# Reading a nanobody interface on a DUF4406 domain-containing protein

The starting design is a nanobody that rests all three of its binding loops (CDRs) on a DUF4406 domain-containing protein, covering a target loop and parts of the nearby helices. Every structure and binding outcome here is a computational prediction, and none comes from an assay.

Target sequence: MSKTIFISQPMGGLSDEQVLQERTAAISKAKALLGEDVAPLETFFDDFGPAAKPLDYLARSIEFLAKADVAIFAPGWKNARGCRIEHQCAEDYGIPVMEV

Starting nanobody: EVQLVESGGGLVKPGGSLRLSCAASGFRFSLRRMAWFRQAPGKEREFVSAITVDLVTFYADSVKGRFTISRDNAKNSLYLQMNSLRAEDTAVYYCARGTSGYIGLGASYFAYWGQGTLVTVSS

Structure prediction before any mutation:
Amino acid sequence: MSKTIFISQPMGGLSDEQVLQERTAAISKAKALLGEDVAPLETFFDDFGPAAKPLDYLARSIEFLAKADVAIFAPGWKNARGCRIEHQCAEDYGIPVMEV
Amino acid sequence: EVQLVESGGGLVKPGGSLRLSCAASGFRFSLRRMAWFRQAPGKEREFVSAITVDLVTFYADSVKGRFTISRDNAKNSLYLQMNSLRAEDTAVYYCARGTSGYIGLGASYFAYWGQGTLVTVSS
Repeated sequence: MSKTIFISQPMGGLSDEQVLQERTAAISKAKALLGEDVAPLETFFDDFGPAAKPLDYLARSIEFLAKADVAIFAPGWKNARGCRIEHQCAEDYGIPVMEV
Repeated sequence: EVQLVESGGGLVKPGGSLRLSCAASGFRFSLRRMAWFRQAPGKEREFVSAITVDLVTFYADSVKGRFTISRDNAKNSLYLQMNSLRAEDTAVYYCARGTSGYIGLGASYFAYWGQGTLVTVSS
């Protein structure tokens, strides 16, 4: 059985290719450290309307964090406001944290 | 505007091969789970294959080992290589874009659909 993982990564100023490269690296490290296959949640949201605010996206992201067995924090997460909030939520609500 | 345009269908003999393509536009293709479904006359639309953002693939039992799904994010294109075709593979094949979140294989987990391309497998 694979573990469901949540990937928290900085996205600001990055191309889709760069985002996917960082995600792939985080998944590889998580798999190696956990010693088993992982099932990453797909948290690329594009079904918000034009009035959506950054907080709406964060709220949706936290909904999926709650479903994870492990939360994975990619390099540079401390520099991204959304990632720092997700990290605090994971710690305070008992989702195991792995910084890769 | 989201568009999914299938091509590559046609008439083929049993045991033959076809490669279907789906050209995608109007969304960030590389960040979306994609799938193929098919619908035979008088039947419900059924799952064929899916490929995730992370290139993980899923197949219906009836096609496993014969069909191969792939994607080319640089070309915004989804593909289905169909080998060892059988009469029961005759159907209209649809390209579909997944909703965010869970990796569900049922049609309800897919929000946008192409117009379809017909595959006929006949002697």

Residues are numbered sequentially along each chain, not by an antibody scheme. In CDR1, Arg28, Arg32 and Arg33 form salt bridges with the target's Asp16, Asp46 and Glu42, respectively, while Leu31 lies against its Asp16, Leu20 and Phe44. In CDR2, Val53 meets target Glu42 and Phe44, and Asp54 pairs with target Arg23. In CDR3, Ser100 touches target Phe45, Gly101 hydrogen-bonds to the Glu42 backbone, and Tyr102 leans on target Leu41 and Lys67.

Each variant is made from, and compared with, the best design so far, called the template. All mutations are in the binder.

## 1. Gly101Arg

True or false: Gly101Arg strengthens predicted binding to the target. False; it is essentially unchanged.

Glycine's backbone hydrogen bond to target Glu42 disappears, as do binder Val53's contacts with that residue, and the arginine lies against the like-charged target Arg60. New contacts may compensate: binder Thr52 and Asp54 touch target Glu42 and Pro40, and binder Ser100 hydrogen-bonds to target Asp46. The template stays.

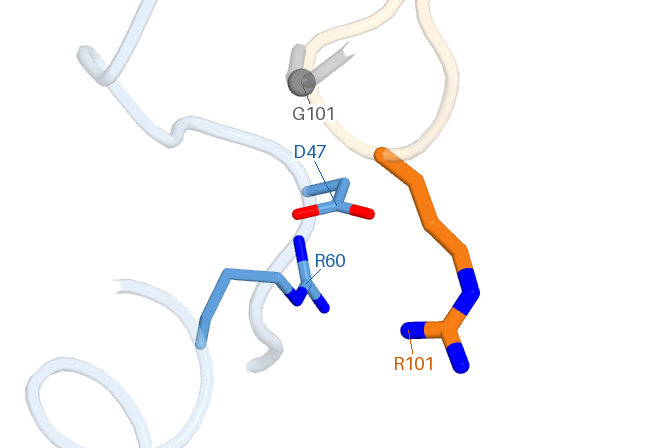
Gly101Arg near target Asp47 and Arg60, with the old binder laid onto the new pose; in close-ups the old side chain is gray, the new one orange and target residues blue. Throughout, dashed lines are the polar contacts of just the one model drawn; the description keeps to bonds found in a majority of the models.

## 2. Ala107Glu

Can you tell how predicted binding shifts, if at all, with Ala107Glu? It doesn't shift appreciably.

Neither side chain at this CDR3 position keeps in contact with the target, so the added charge has no evident partner. Binder Ser100 gains a hydrogen bond to the backbone of target Phe44, without apparent benefit. Alanine remains.

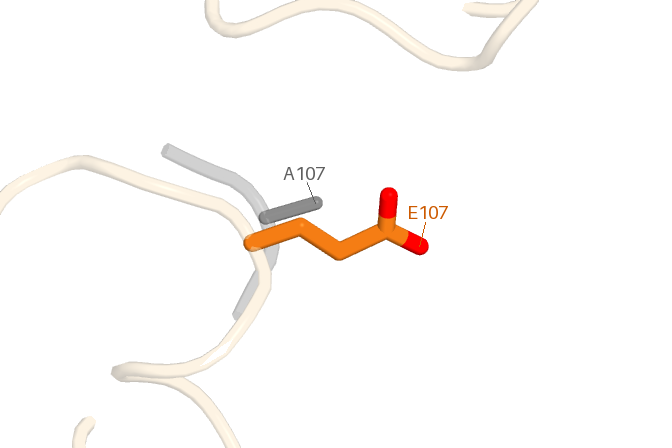
Ala107Glu, with no target residue close enough to draw.

## 3. Tyr102Pro

In what direction, if any, would Tyr102Pro move predicted binding? Upward, by a wide margin.

Proline keeps tyrosine's contacts with target Leu41 and Lys67 and adds Phe64. Nearby, binder Ser100 also reaches Phe64 and hydrogen-bonds to the backbone of target Phe44. Proline's compact ring restricts the backbone, which may hold CDR3 in a shape that fits this largely hydrophobic patch. This variant becomes the template.

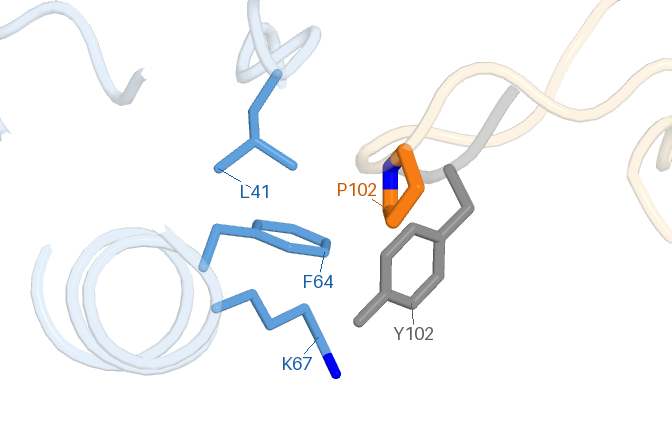
Tyr102Pro with target Leu41, Phe64 and Lys67.

## 4. Arg28Ser

Does Arg28Ser give this binder better predicted affinity than the template has? No, poorer.

The CDR1 salt bridge to target Asp16 gives way to a hydrogen bond, and binder Val53 loses touch with target Phe44. A short, neutral hydroxyl group is probably a weaker partner for the carboxylate than a long, positive side chain. Arginine stays.

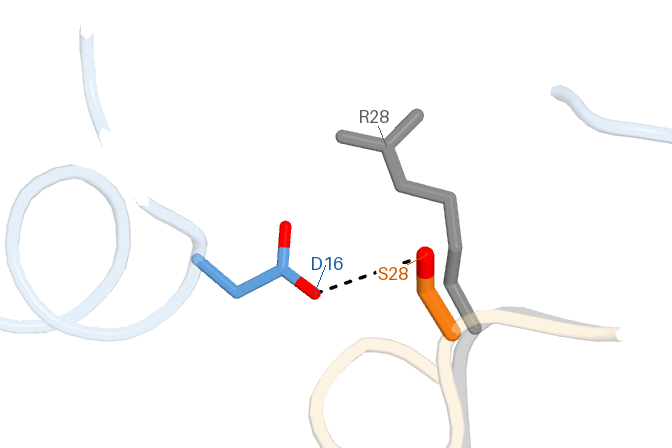
Arg28Ser beside target Asp16.

## 5. Thr52Asp

True or false: Thr52Asp strengthens modelled binding. False; it is predicted to be far weaker.

Thr52, in CDR2, only grazes target Glu42. The variant cannot be placed reliably on the target, so its contacts are unknown. Repulsion between neighboring carboxylates is one possible cause, and a disturbed loop shape is another. The mutation is dropped.

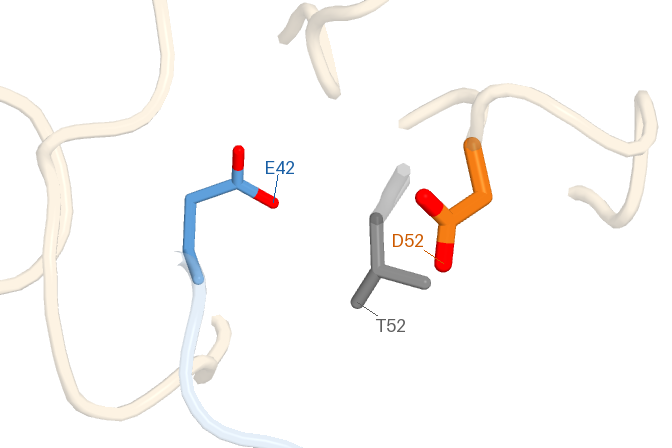
Thr52Asp beside target Glu42.

## 6. Pro102Tyr and Ile103Thr

How does computed binding shift, if at all, with Pro102Tyr and Ile103Thr together? It shifts downward.

Of proline's target partners, tyrosine keeps only Phe64, and threonine gives up isoleucine's contact with target Glu42. Binder Ser100 loses its hold on target Phe44 and Phe64. Variant 3 suggests that removing proline contributes, but this pair does not reveal each mutation's share. Neither is kept.

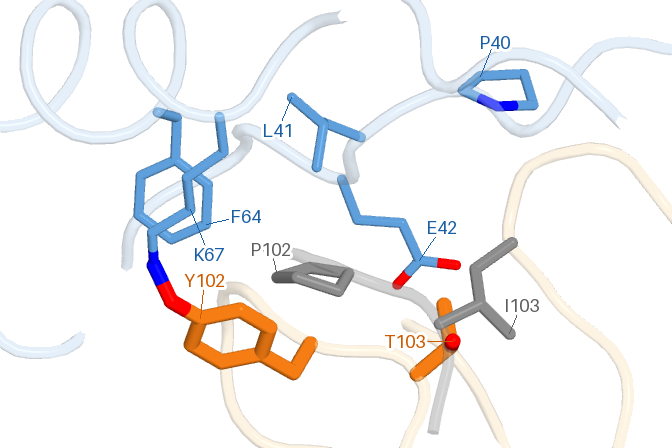
Pro102Tyr and Ile103Thr among target Pro40, Leu41, Glu42, Phe64 and Lys67.

## 7. Val56Tyr

Which way, if any, would Val56Tyr move predicted binding? Upward.

Valine at this CDR2 position has no lasting target contact, whereas tyrosine reaches target Pro40. Binder Asp54 also meets Pro40, though binder Ile103 leaves target Glu42. Aromatic rings often sit favorably against proline, so extending the interface this way plausibly explains the gain. This variant is the new template.

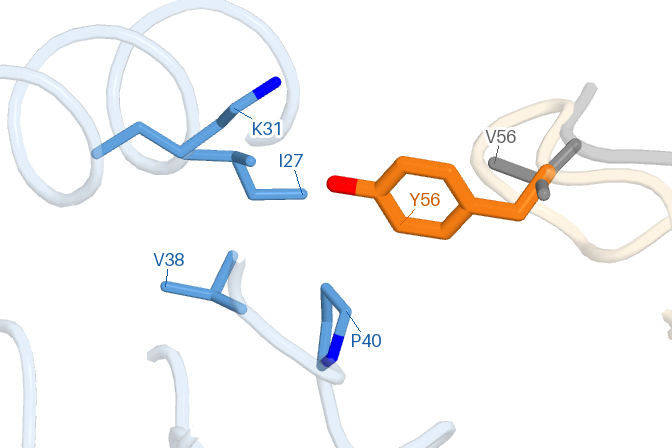
Val56Tyr with target Ile27, Lys31, Val38 and Pro40.

## 8. Thr99Asn

Does Thr99Asn give better computed affinity than the template has? No, about equal.

Both threonine and asparagine merely brush target Glu42 from CDR3. Exchanging small polar side chains at such a marginal contact seems to matter little. The template keeps threonine.

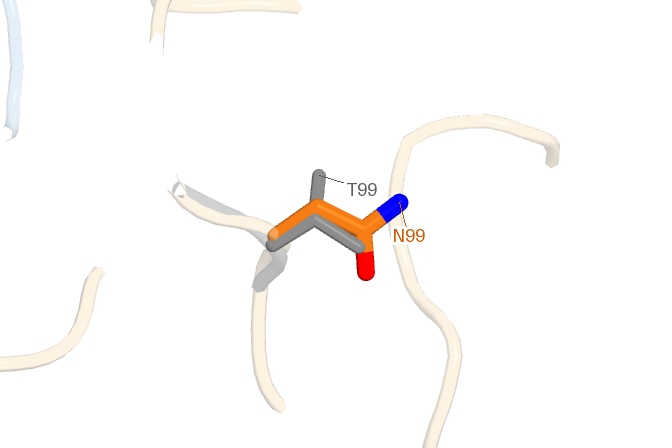
Thr99Asn, with no target residue near enough to be shown.

## 9. Arg28Tyr

True or false: Arg28Tyr is expected to strengthen binding. False; predicted binding gets much weaker.

Tyrosine cannot reproduce arginine's salt bridge with target Asp16, and no trustworthy bound arrangement emerges. Serine also removes the charge but costs less, so the bulky ring may bring an additional problem of fit. Arginine stays.

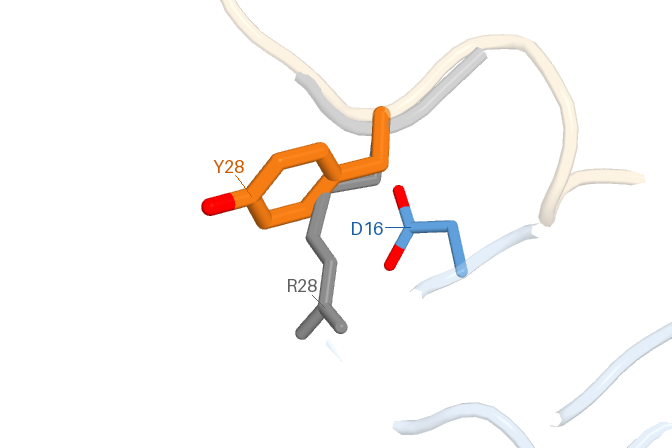
Arg28Tyr beside target Asp16.

## 10. Gly104Leu and Ala111Asp

Can you say how modelled binding shifts, if at all, with Gly104Leu and Ala111Asp? It shifts upward.

Neither CDR3 position holds a target contact before or after, and binder Arg32 loses its hydrogen bond to the backbone of target Phe44. The contacts therefore do not explain the gain. An effect on loop shape is conceivable, but neither mutation can be credited alone. Both enter the template.

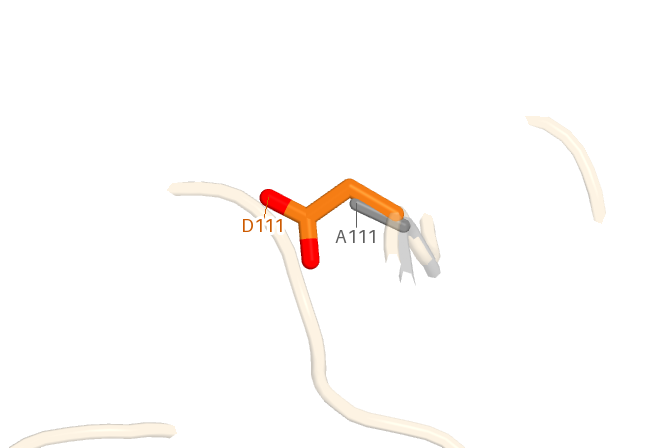
Ala111Asp, with no target residue within drawing range.

## 11. Val53Phe

In what direction, if any, would Val53Phe move computed binding? Steeply downward.

Valine nestles against target Glu42 and Phe44 while its backbone hydrogen-bonds to Glu42. With phenylalanine, the binder's placement becomes uncertain. The ring is probably too large for this central site and may push CDR2 away from the target loop. Valine is retained.

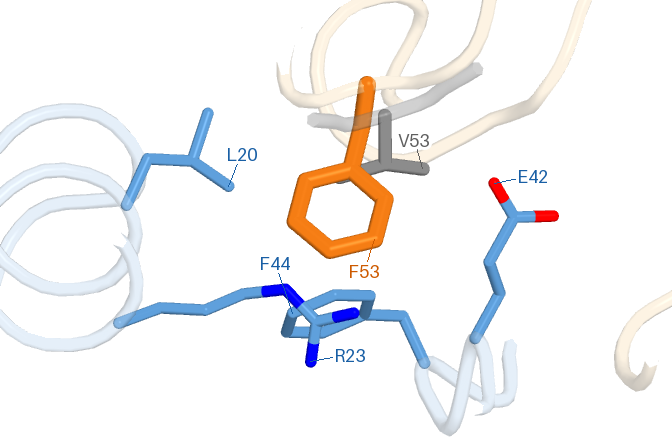
Val53Phe laid onto the earlier design's pose, with target Leu20, Arg23, Glu42 and Phe44.

## 12. Thr99Asn

Does Thr99Asn give better predicted affinity now that the template carries Leu104 and Asp111? No, about equal again.

Either residue still only skims target Glu42. This time binder Ser100 loses its hydrogen bond to target Phe44 and its contact with Phe64, a reminder that individual contacts can vanish without moving the overall prediction. The template is unchanged.

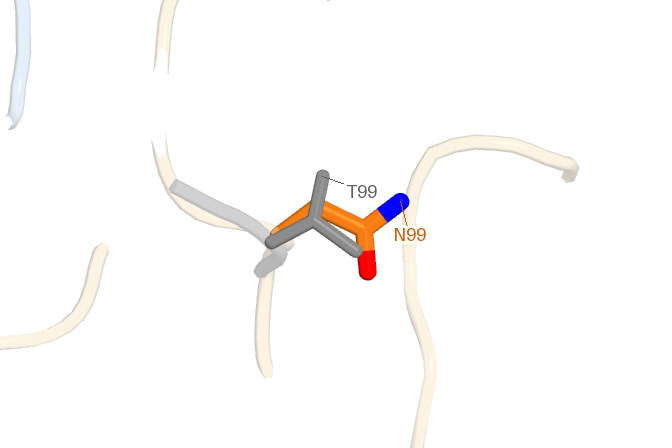
Thr99Asn, shown without target residues because none is close enough.

## 13. Asp54Tyr

True or false: Asp54Tyr strengthens predicted binding. False; it gets far weaker.

In the template, this CDR2 aspartate lies against target Arg23 and Ile27 and forms a salt bridge with Arg23. Tyrosine touches both, adds target Pro40, Leu41 and Phe44, and hydrogen-bonds to Arg23 and the Leu41 backbone. Binder Arg33 also settles against target Glu42. The broader contact apparently cannot make up for the lost charge pair, and it may reflect crowding. Aspartate stays.

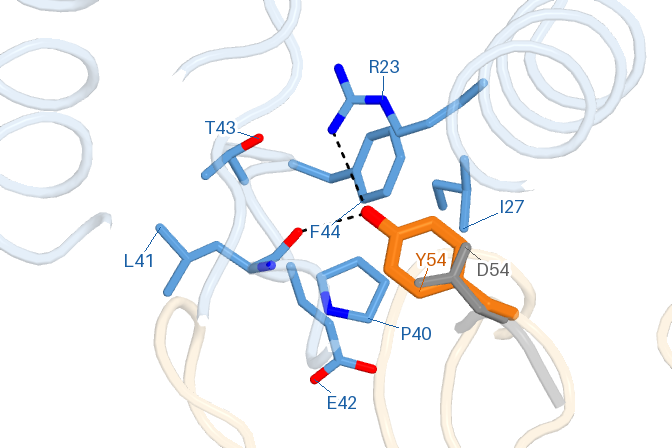
Asp54Tyr among target residues including Arg23, Ile27, Pro40, Leu41 and Phe44.

## 14. Arg28Asn

How is binding expected to shift, if at all, with Arg28Asn? The prediction shifts downward.

Asparagine makes only glancing contact with target Asp16 and Asp46, and the salt bridge to Asp16 is gone. Serine, tyrosine and asparagine all fall short here, which suggests that arginine's charge and reach are what count. The mutation is not kept.

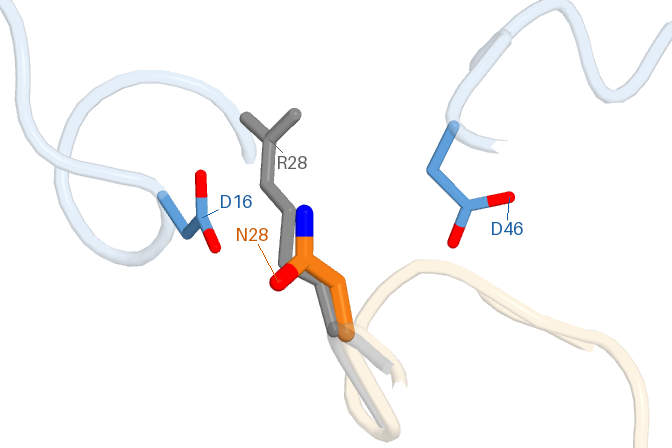
Arg28Asn with target Asp16 and Asp46.

## 15. Thr52Ile

Which way, if any, would Thr52Ile move modelled binding? Sharply downward.

Threonine's light touch on target Glu42 looks dispensable, yet the isoleucine variant finds no dependable position on the target. Isoleucine is uncharged, so repulsion cannot explain both this result and that of Thr52Asp. Threonine's small size or hydroxyl group may support the shape of CDR2, though the contacts do not show this. Threonine remains.

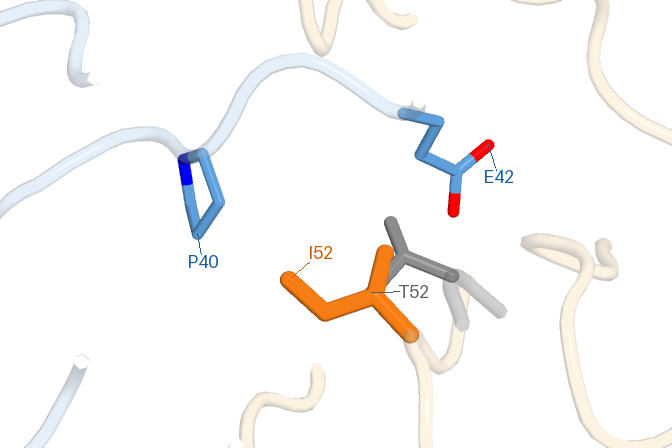
Thr52Ile near target Pro40 and Glu42.

## 16. Leu31Phe

Does Leu31Phe give better predicted affinity than the template has? No, about the same.

Phenylalanine preserves leucine's contacts with target Asp16, Leu20 and Phe44 and adds Val19. This mostly hydrophobic patch seems to have room for a larger CDR1 side chain without rewarding it. The template keeps leucine.

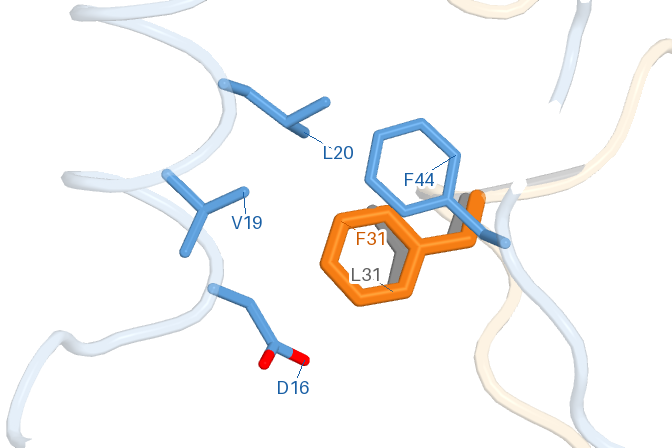
Leu31Phe with target Asp16, Val19, Leu20 and Phe44.

## 17. Leu31Pro

True or false: Leu31Pro strengthens computed binding. False; it becomes much weaker.

Proline still touches target Phe44 but no longer reaches the helix residues Asp16 and Leu20. Binder Arg33 gains some packing against target Glu42, evidently too little to compensate. Leucine and phenylalanine both span the target's helix and loop, whereas proline is probably too short and may also distort CDR1. Leucine stays.

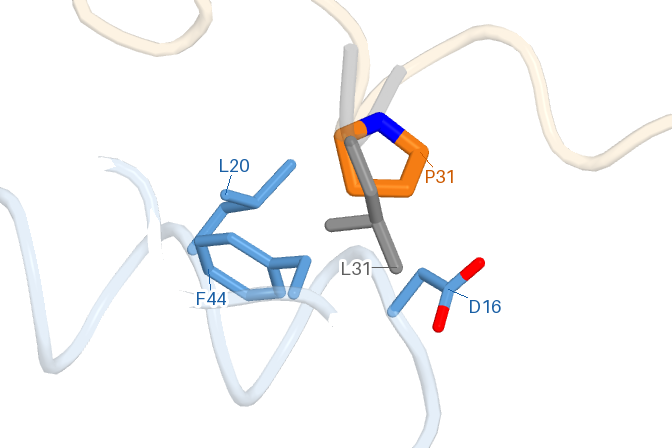
Leu31Pro with target Asp16, Leu20 and Phe44.

## What this target wants from a binder

The best design of the series is variant 10, which carries Val56Tyr, Tyr102Pro, Gly104Leu and Ala111Asp. Its predicted binding is far better than the starting design's, and its interface is modelled with confidence.

Final nanobody: EVQLVESGGGLVKPGGSLRLSCAASGFRFSLRRMAWFRQAPGKEREFVSAITVDLYTFYADSVKGRFTISRDNAKNSLYLQMNSLRAEDTAVYYCARGTSGPILLGASYFDYWGQGTLVTVSS

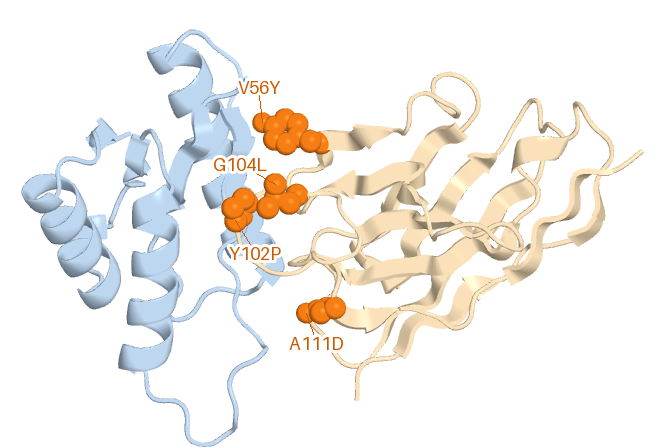
The whole final complex, with the target pale blue, the binder pale orange and the side chains that differ from the start as orange spheres.

The predictions favor a binder that grips the target loop from Leu41 to Asp46 and matches the charges in and around it. Binder Arg28 pairs with target Asp16 and binder Asp54 with target Arg23, and every replacement tried at either position fares worse. Binder Arg32 and Arg33 pair with target Asp46 and Glu42, though no variant tests them.

For packing, the predictions favor side chains sized to each site. Binder position 31 suits leucine or phenylalanine, long enough to span target Leu20 and Phe44, while position 53 suits a compact valine. Tyrosine at 56 reaches target Pro40, and proline at 102 fits against target Leu41, Phe64 and Lys67, next to the hydrogen bonds that binder Ser100 and Gly101 make with the target backbone. Leu104 and Asp111 are favored as a pair for reasons that remain unclear, and the mutations tried at 99, 101 and 107 make little difference.

The changes to avoid, according to these predictions, are neutral residues in place of binder Arg28 or Asp54, a bulky ring at 53, proline at 31, and aspartate or isoleucine in place of Thr52, slight as its contact with the target is.